Interviewer: The target is a Cthe-2314-like HEPN domain-containing protein from Enterobacteriaceae, possibly a single domain of it: MIKVSEGSEGIQITYREDYARDVFSRAVSLQNAYDTLNLSMEYLKRNTFIPSTFEFEKHYQYHLEHFYLSLFGLIDRCYSLVGKSIMLPDSVIDKIGNIQIIEKRLAENQHYFKLLDALRTLKSNQEGLRNTRNAIAHKNGVTNAHIEALDILGIALDYKSYFPEGFDFDKAEEIIRNGLSARTEKELELIRNTLVLDIENIFNNLEFIYNEVGNIELMDEIKYEY

The starting binder is a nanobody, numbered sequentially rather than by an antibody scheme: QVQLQESGGGLVQPGGSLRLSCAASGRTSNISAMSWFRQAPGKEREFVATALRFLGLTFYADSVQGRFTVSRDNAKNTVYLQMNSLKPEDTAVYYCAILLSYSPGLEYNYWGQGTQVTVSS

Predicted structure:
């Protein structure tokens, strides 16, 4: 139960209200990460950007990397929400390597097995993005065939004599940009739709925990130990 | 920059039902949660229910769990509170409140004028 009194002499908070407030805060954080992911997709549907000293493909790569970083951050926030929902302290939830700790805690209680499976499904469905993750962290960033084609076309302008007479570089660029936007819409929409279904499954399996907290006297035994 | 219009309050007998509505207009793209609070005479304002934009997540106060249902129509920026099995202790002014995405903590940014709900025989 959450009690918030705007303009009162103070916020009256019970132990259950502290838990509910913290879970709600983590859910809001997850929602904000999803908003950021959608914002990245809006940029990636464009075939032009604000004038800059950087070429179109650099702007596009920047936004594409931001989409994937937002996606990975969203997965992390799903784990953080689950960790808080099962009453792990913030010192555990906010620590590097928390995924393994959260999964271990879930595996120790059979009532959490469906929730653990939901989290693992979310993680597994994004496993195919390992190369993308590595490229962002350790290499020249994320790329695809269209971005590479724009880079090559940019270089080719310095070497026009190697191309057939009358080759239309402007038309080639237009085709590649339009293809990039169309392909991105298809690919990233699929990733997002899968993500939403996996997150819905997680929240469906969180409902059991929240009903338990409404009835829990085990809070007397769960300490504010961190 | 957000205006809230509440409706649906009234007088009802114990065991009855009411449905409250609250429509948000203006700069609504940053609304993170639409929530219901209530304040009975001589008491502090208390949380009732909330609906988040994402996935229709809902949270309820213990006193209304199972009796009240909050729902949200994101296209209309409207939150509803279906109140069933009403009791005299549900008598209060019900306020709609908005939590913005960038608000620190859980401090609600905009409040409605309130709508009176009275449960009496």

Where does it sit?

Designer: On a helical surface. Its CDR2 loop covers target F24, Y34, I199 and F203, while CDR1 and CDR2 hydrogen-bond to target Q31, near the acidic D35. Nothing here has been made or assayed; structures and binding effects alike are predictions.

Interviewer: Does S29F+L55G gain or lose affinity against the start, our first reference?

Designer: It gains a great deal of predicted affinity and becomes the reference. Glycine gives up leucine's packing against target I199, E200 and F203, and the pose shifts. Neither residue at binder position 29 makes lasting contact, so the contacts don't explain the gain.

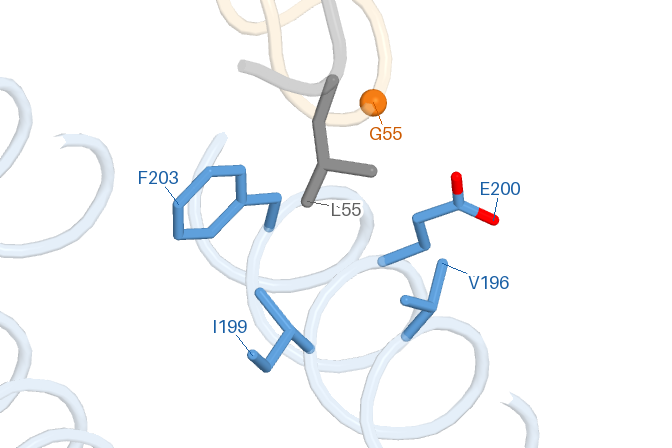
L55G beside target V196, I199, E200 and F203, with the old side chain gray, the new residue orange and the target blue. In every panel, a dashed line is a polar contact in that particular model; the text follows the consensus of the predictions, so the two can differ.

Interviewer: Does R53K+Y102G enhance binding?

Designer: No, predicted binding is essentially unaltered, and the reference stays. Lysine preserves arginine's positive charge, its salt bridge to target D35 and its contacts with Q31. Glycine forms a backbone hydrogen bond to target N32, which tyrosine only grazes.

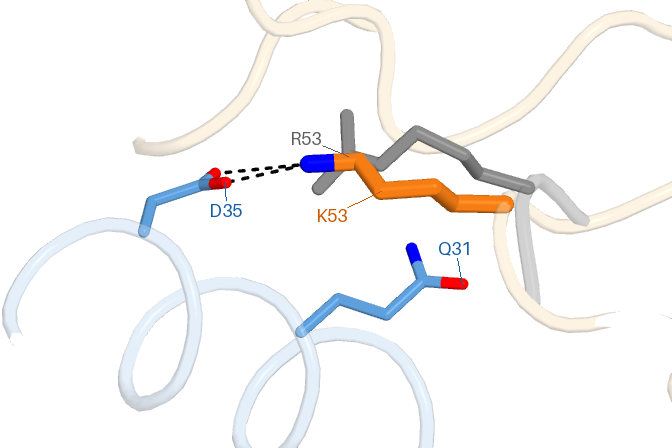
R53K with target Q31 and D35.

Interviewer: Is R53I+Y108D a favorable change?

Designer: No, it is predicted to be highly unfavorable. This candidate has no reliable placement. Isoleucine cannot replace arginine's salt bridge to target D35, and aspartate puts a charge where tyrosine brushes target F24. Either could be responsible.

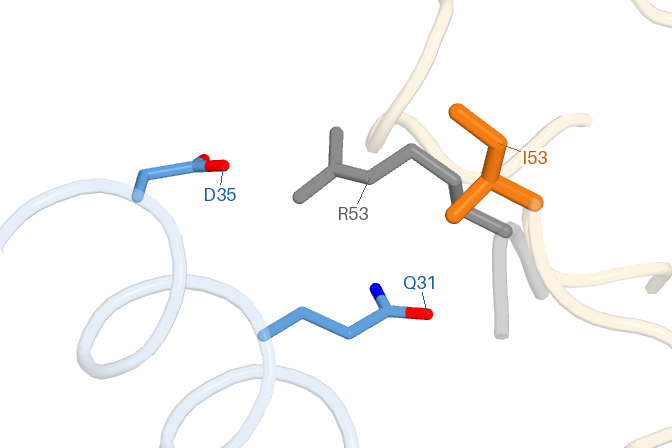
R53I laid onto the reference pose, with target Q31 and D35.

Interviewer: Could F29R+L52I weaken the interaction?

Designer: Yes, it is expected to weaken it greatly, and no convincing pose emerges. Binder L52 rests against target F24, A27 and Q31, where isoleucine's earlier branching may fit poorly. Binder F29 has no persistent contact, but its replacement could matter too.

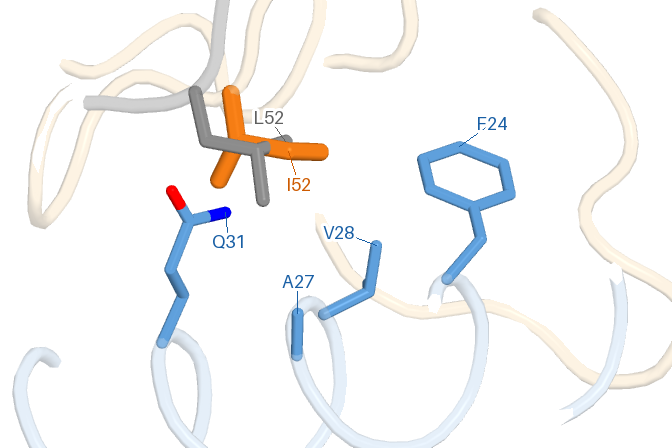
L52I among target F24, A27, V28 and Q31.

Interviewer: Does F54I+L57M cost us anything?

Designer: Yes, predicted binding drops. Isoleucine keeps target Q31 and Y34 but loses the ring's contacts with L30, I199 and F203, suggesting it is too small to span that patch. Methionine retains leucine's contacts with target F203 and Y210 and adds A27, while binder F59 loses Y210.

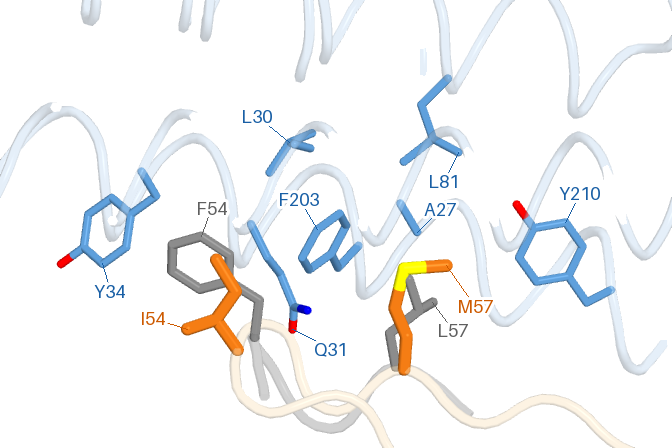
F54I+L57M with target A27, L30, Q31, Y34, L81, F203 and Y210.

Interviewer: What does L52I+S101P do to binding?

Designer: It weakens modelled binding. Isoleucine holds target F24 but loses A27 and Q31, again hinting that leucine's shape matters. Proline, like the serine it replaces, only skims the target near N32, though it could also distort CDR3.

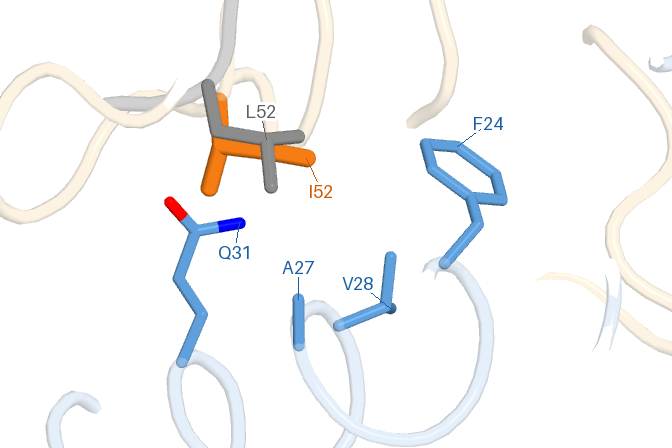
L52I beside target F24, A27, V28 and Q31.

Interviewer: Does T50I+F54L gain or lose affinity?

Designer: It loses predicted affinity heavily, with no dependable pose. In the reference, binder T50 lies against target F24, and F54 reaches from target L30 to F203. Crowding the first spot or underfilling the second are both plausible causes.

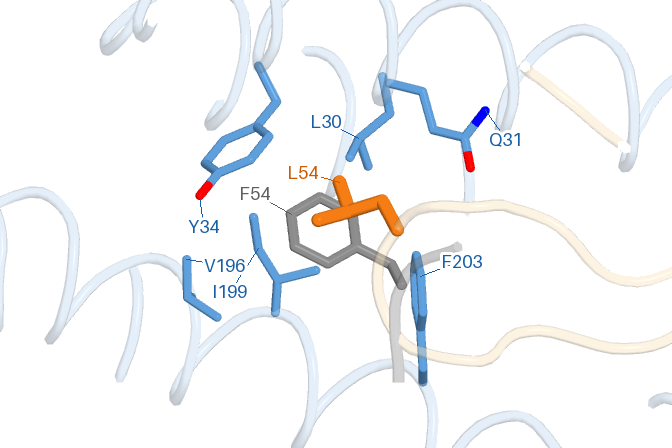
F54L among target L30, Q31, Y34, V196, I199 and F203.

Interviewer: Does Y108R alone enhance binding?

Designer: No, it sharply reduces predicted binding and leaves the placement uncertain. Tyrosine's faint contact with target F24 hardly explains that. Perhaps the ring supports CDR3's shape, which would also fit the candidate containing Y108D.

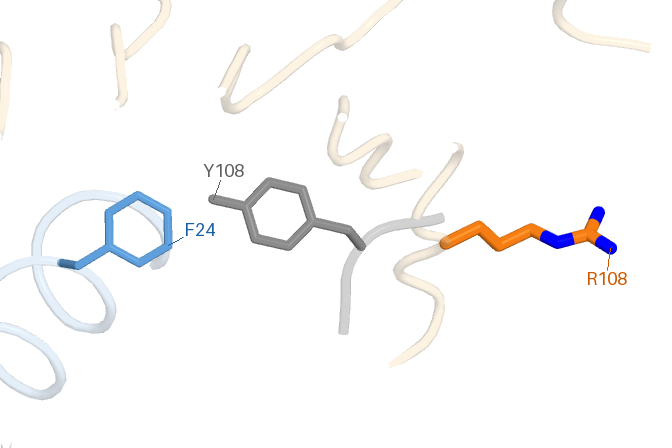
Y108R laid onto the reference pose, with target F24.

Interviewer: Is S32L favorable?

Designer: No, the prediction is unfavorable. Leucine adds packing against target V28, Q31 and N32 and keeps the backbone bond to Q31, but sacrifices serine's side-chain hydrogen bond. Binder D62 also loses its salt bridge to target R16. Extra packing apparently doesn't compensate.

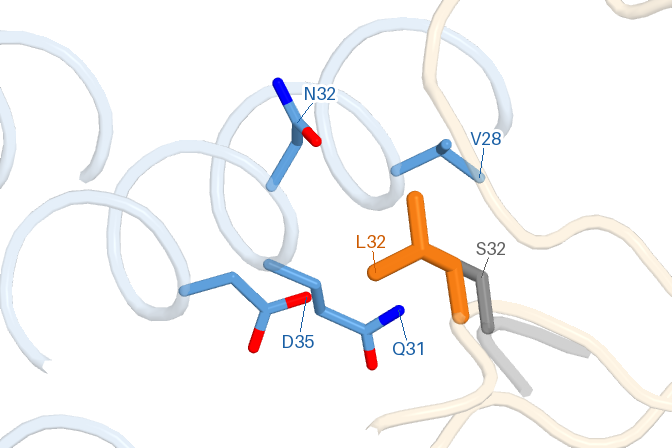
S32L with target V28, Q31, N32 and D35.

Interviewer: Could N30H+S32Q weaken the interaction?

Designer: Unlikely; it is predicted to strengthen it, and this candidate becomes the reference. Histidine packs and hydrogen-bonds with target D35, which asparagine scarcely reaches. Glutamine keeps serine's bonds to target Q31, adds one to D35, and nestles against V28, Q31 and N32. Combining reach with polarity seems to suit this patch, though neither substitution can take sole credit.

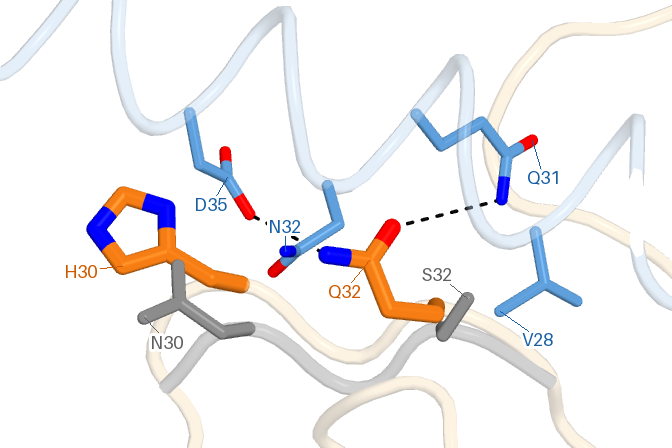
N30H+S32Q with target V28, Q31, N32 and D35.

Interviewer: Does Q32T+G105Y cost us anything?

Designer: Yes, much of the predicted binding is lost. The shorter threonine touches only target V28, giving up glutamine's hydrogen bonds to Q31 and D35. Binder position 105 makes no stable contact either way, but replacing glycine could alter the loop.

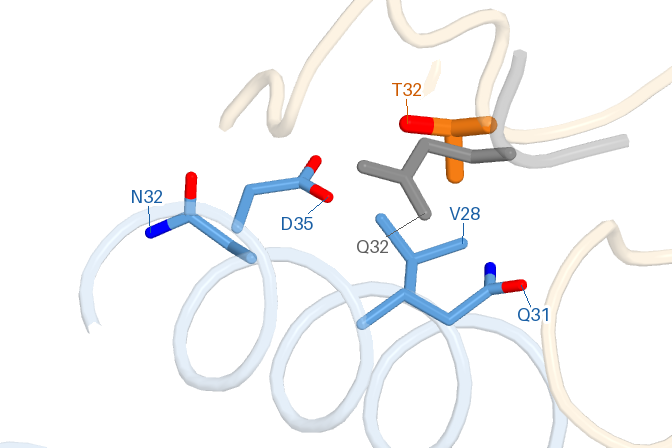
Q32T beside target V28, Q31, N32 and D35.

Interviewer: What does G55K do to binding?

Designer: It strengthens computed binding and joins the reference. Where glycine makes only glancing contact, lysine lies against target E200 and forms a backbone hydrogen bond to it. A positive charge plausibly suits that acidic neighbor, although no salt bridge appears. Elsewhere, binder Q32 gains a hydrogen bond to target N32, and binder L57 trades target Y210 for L206.

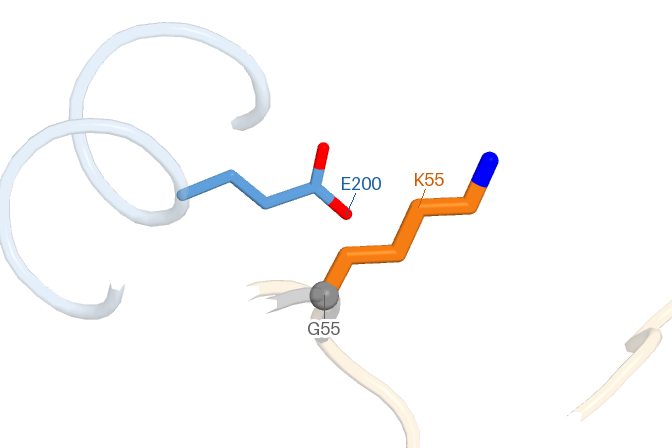
G55K with target E200.

Interviewer: Does L99Q+Y102D gain or lose affinity?

Designer: It loses predicted affinity. Leucine covers target F24 and V28, a greasy surface that polar glutamine merely brushes and probably suits less well. Aspartate also drops tyrosine's packing and hydrogen bond with target S25.

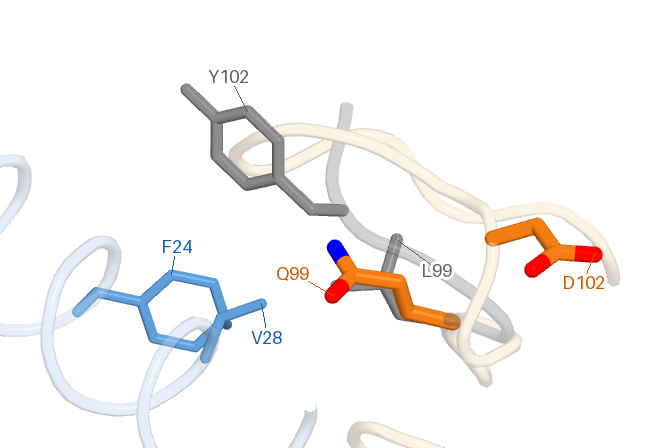
L99Q+Y102D with target F24 and V28, the old binder laid onto the new pose.

Interviewer: Does Q32Y+L57W enhance binding?

Designer: No, it greatly reduces modelled binding. Tyrosine keeps most of glutamine's contacts but loses the side-chain bond to target Q31, and binder H30 loses its bond to D35. Tryptophan keeps target F203 but exchanges L206 and E207 for A27, L30, L81 and I199. The larger rings may gain contact by disturbing their neighbors.

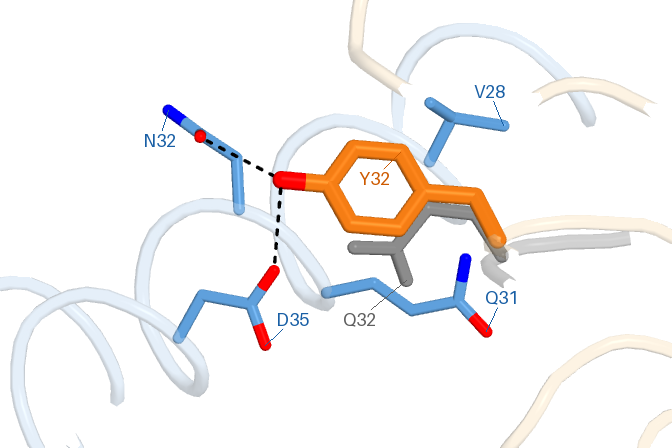
Q32Y among target V28, Q31, N32 and D35.

Interviewer: Is G56I a favorable substitution?

Designer: No, it is computed to be very unfavorable. Isoleucine presses against target F203 and E207, which glycine only skirts, but binder R53 and F54 both lose target Y34, and F54 also loses V196. I infer that CDR2 needs glycine's small size or flexibility here.

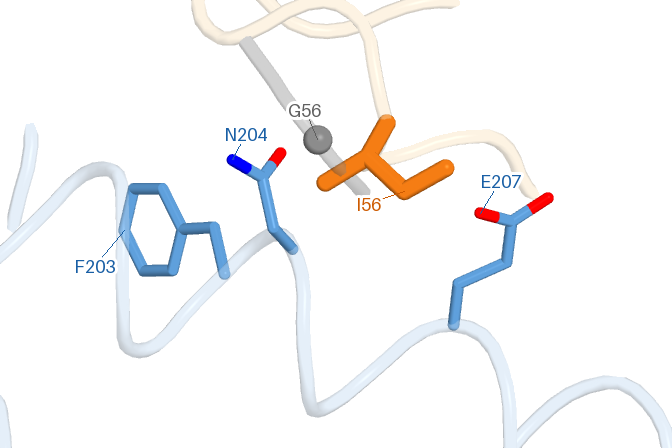
G56I with target F203, N204 and E207.

Interviewer: Could F54W+Y108R weaken the interaction?

Designer: Yes, severe weakening is predicted. The pose shifts, and tryptophan loses phenylalanine's backbone bond to target Q31 and its packing with V196 and E200. Arginine loses tyrosine's light touch on target F24. Since Y108R alone is very damaging in an earlier reference, tryptophan's share is unclear.

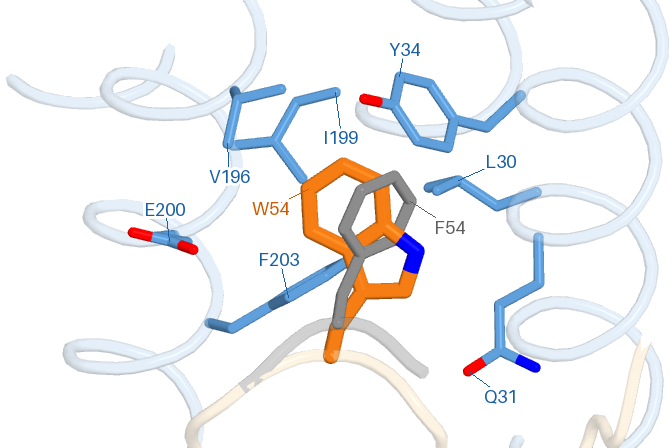
F54W among target L30, Q31, Y34, V196, I199, E200 and F203.

Interviewer: Does Q32S+Y102E cost us anything?

Designer: No notable cost; predicted binding holds, and the reference stays. Serine still bonds to target Q31 and N32, but glutamine's packing goes, as do the bonds from binder positions 30 and 32 to target D35. Glutamate loses tyrosine's hold on target S25. A new backbone bond from binder S101 to target N32 may partly compensate.

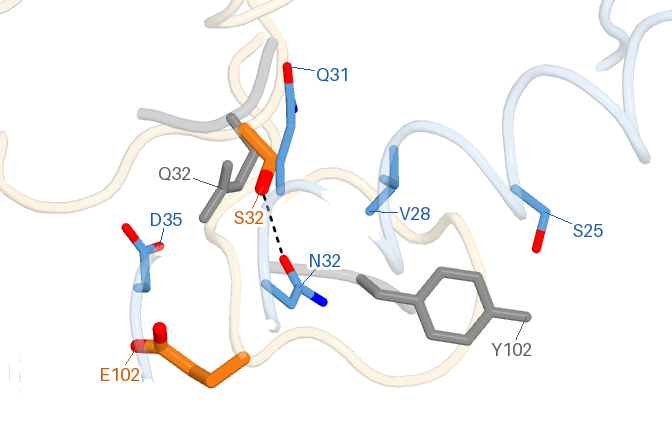
Q32S+Y102E with target S25, V28, Q31, N32 and D35.

Interviewer: Which design is best overall?

Designer: The one carrying S29F+N30H+S32Q+L55K, confidently placed and predicted to bind far better than the start: QVQLQESGGGLVQPGGSLRLSCAASGRTFHIQAMSWFRQAPGKEREFVATALRFKGLTFYADSVQGRFTVSRDNAKNTVYLQMNSLKPEDTAVYYCAILLSYSPGLEYNYWGQGTQVTVSS

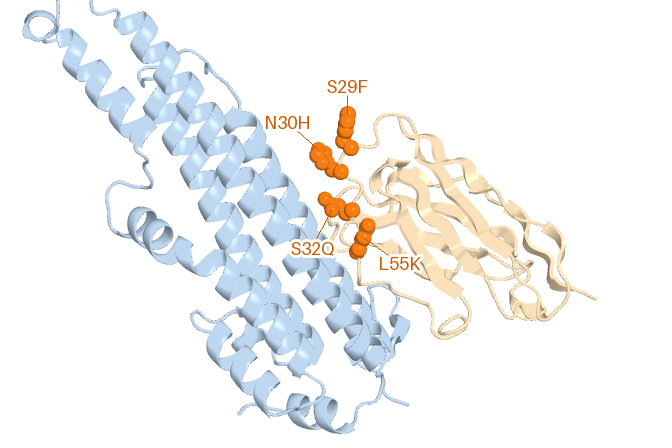
The final complex, target pale blue and binder pale orange, with side chains that differ from the start as orange spheres.

Interviewer: So what does this target want from a binder?

Designer: The predictions favor a closely fitted hydrophobic center. Binder F54 spans target L30, Y34, I199 and F203, with leucine at 57 alongside, while binder L52 and L99 cover target F24.

Around that, they favor polar partners: arginine or lysine at binder 53 for target D35, lysine at 55 beside target E200, and histidine at 30 with glutamine at 32 for target Q31, N32 and D35. Serine also appears workable at binder 32, and position 102 looks tolerant.

They favor keeping binder G56 and Y108 despite their faint contacts, and avoiding leucine at 32. More tentatively, because the substitutions come in pairs, they discourage isoleucine at 52, smaller side chains at 54, a polar residue at 99, and large rings at 32 and 57.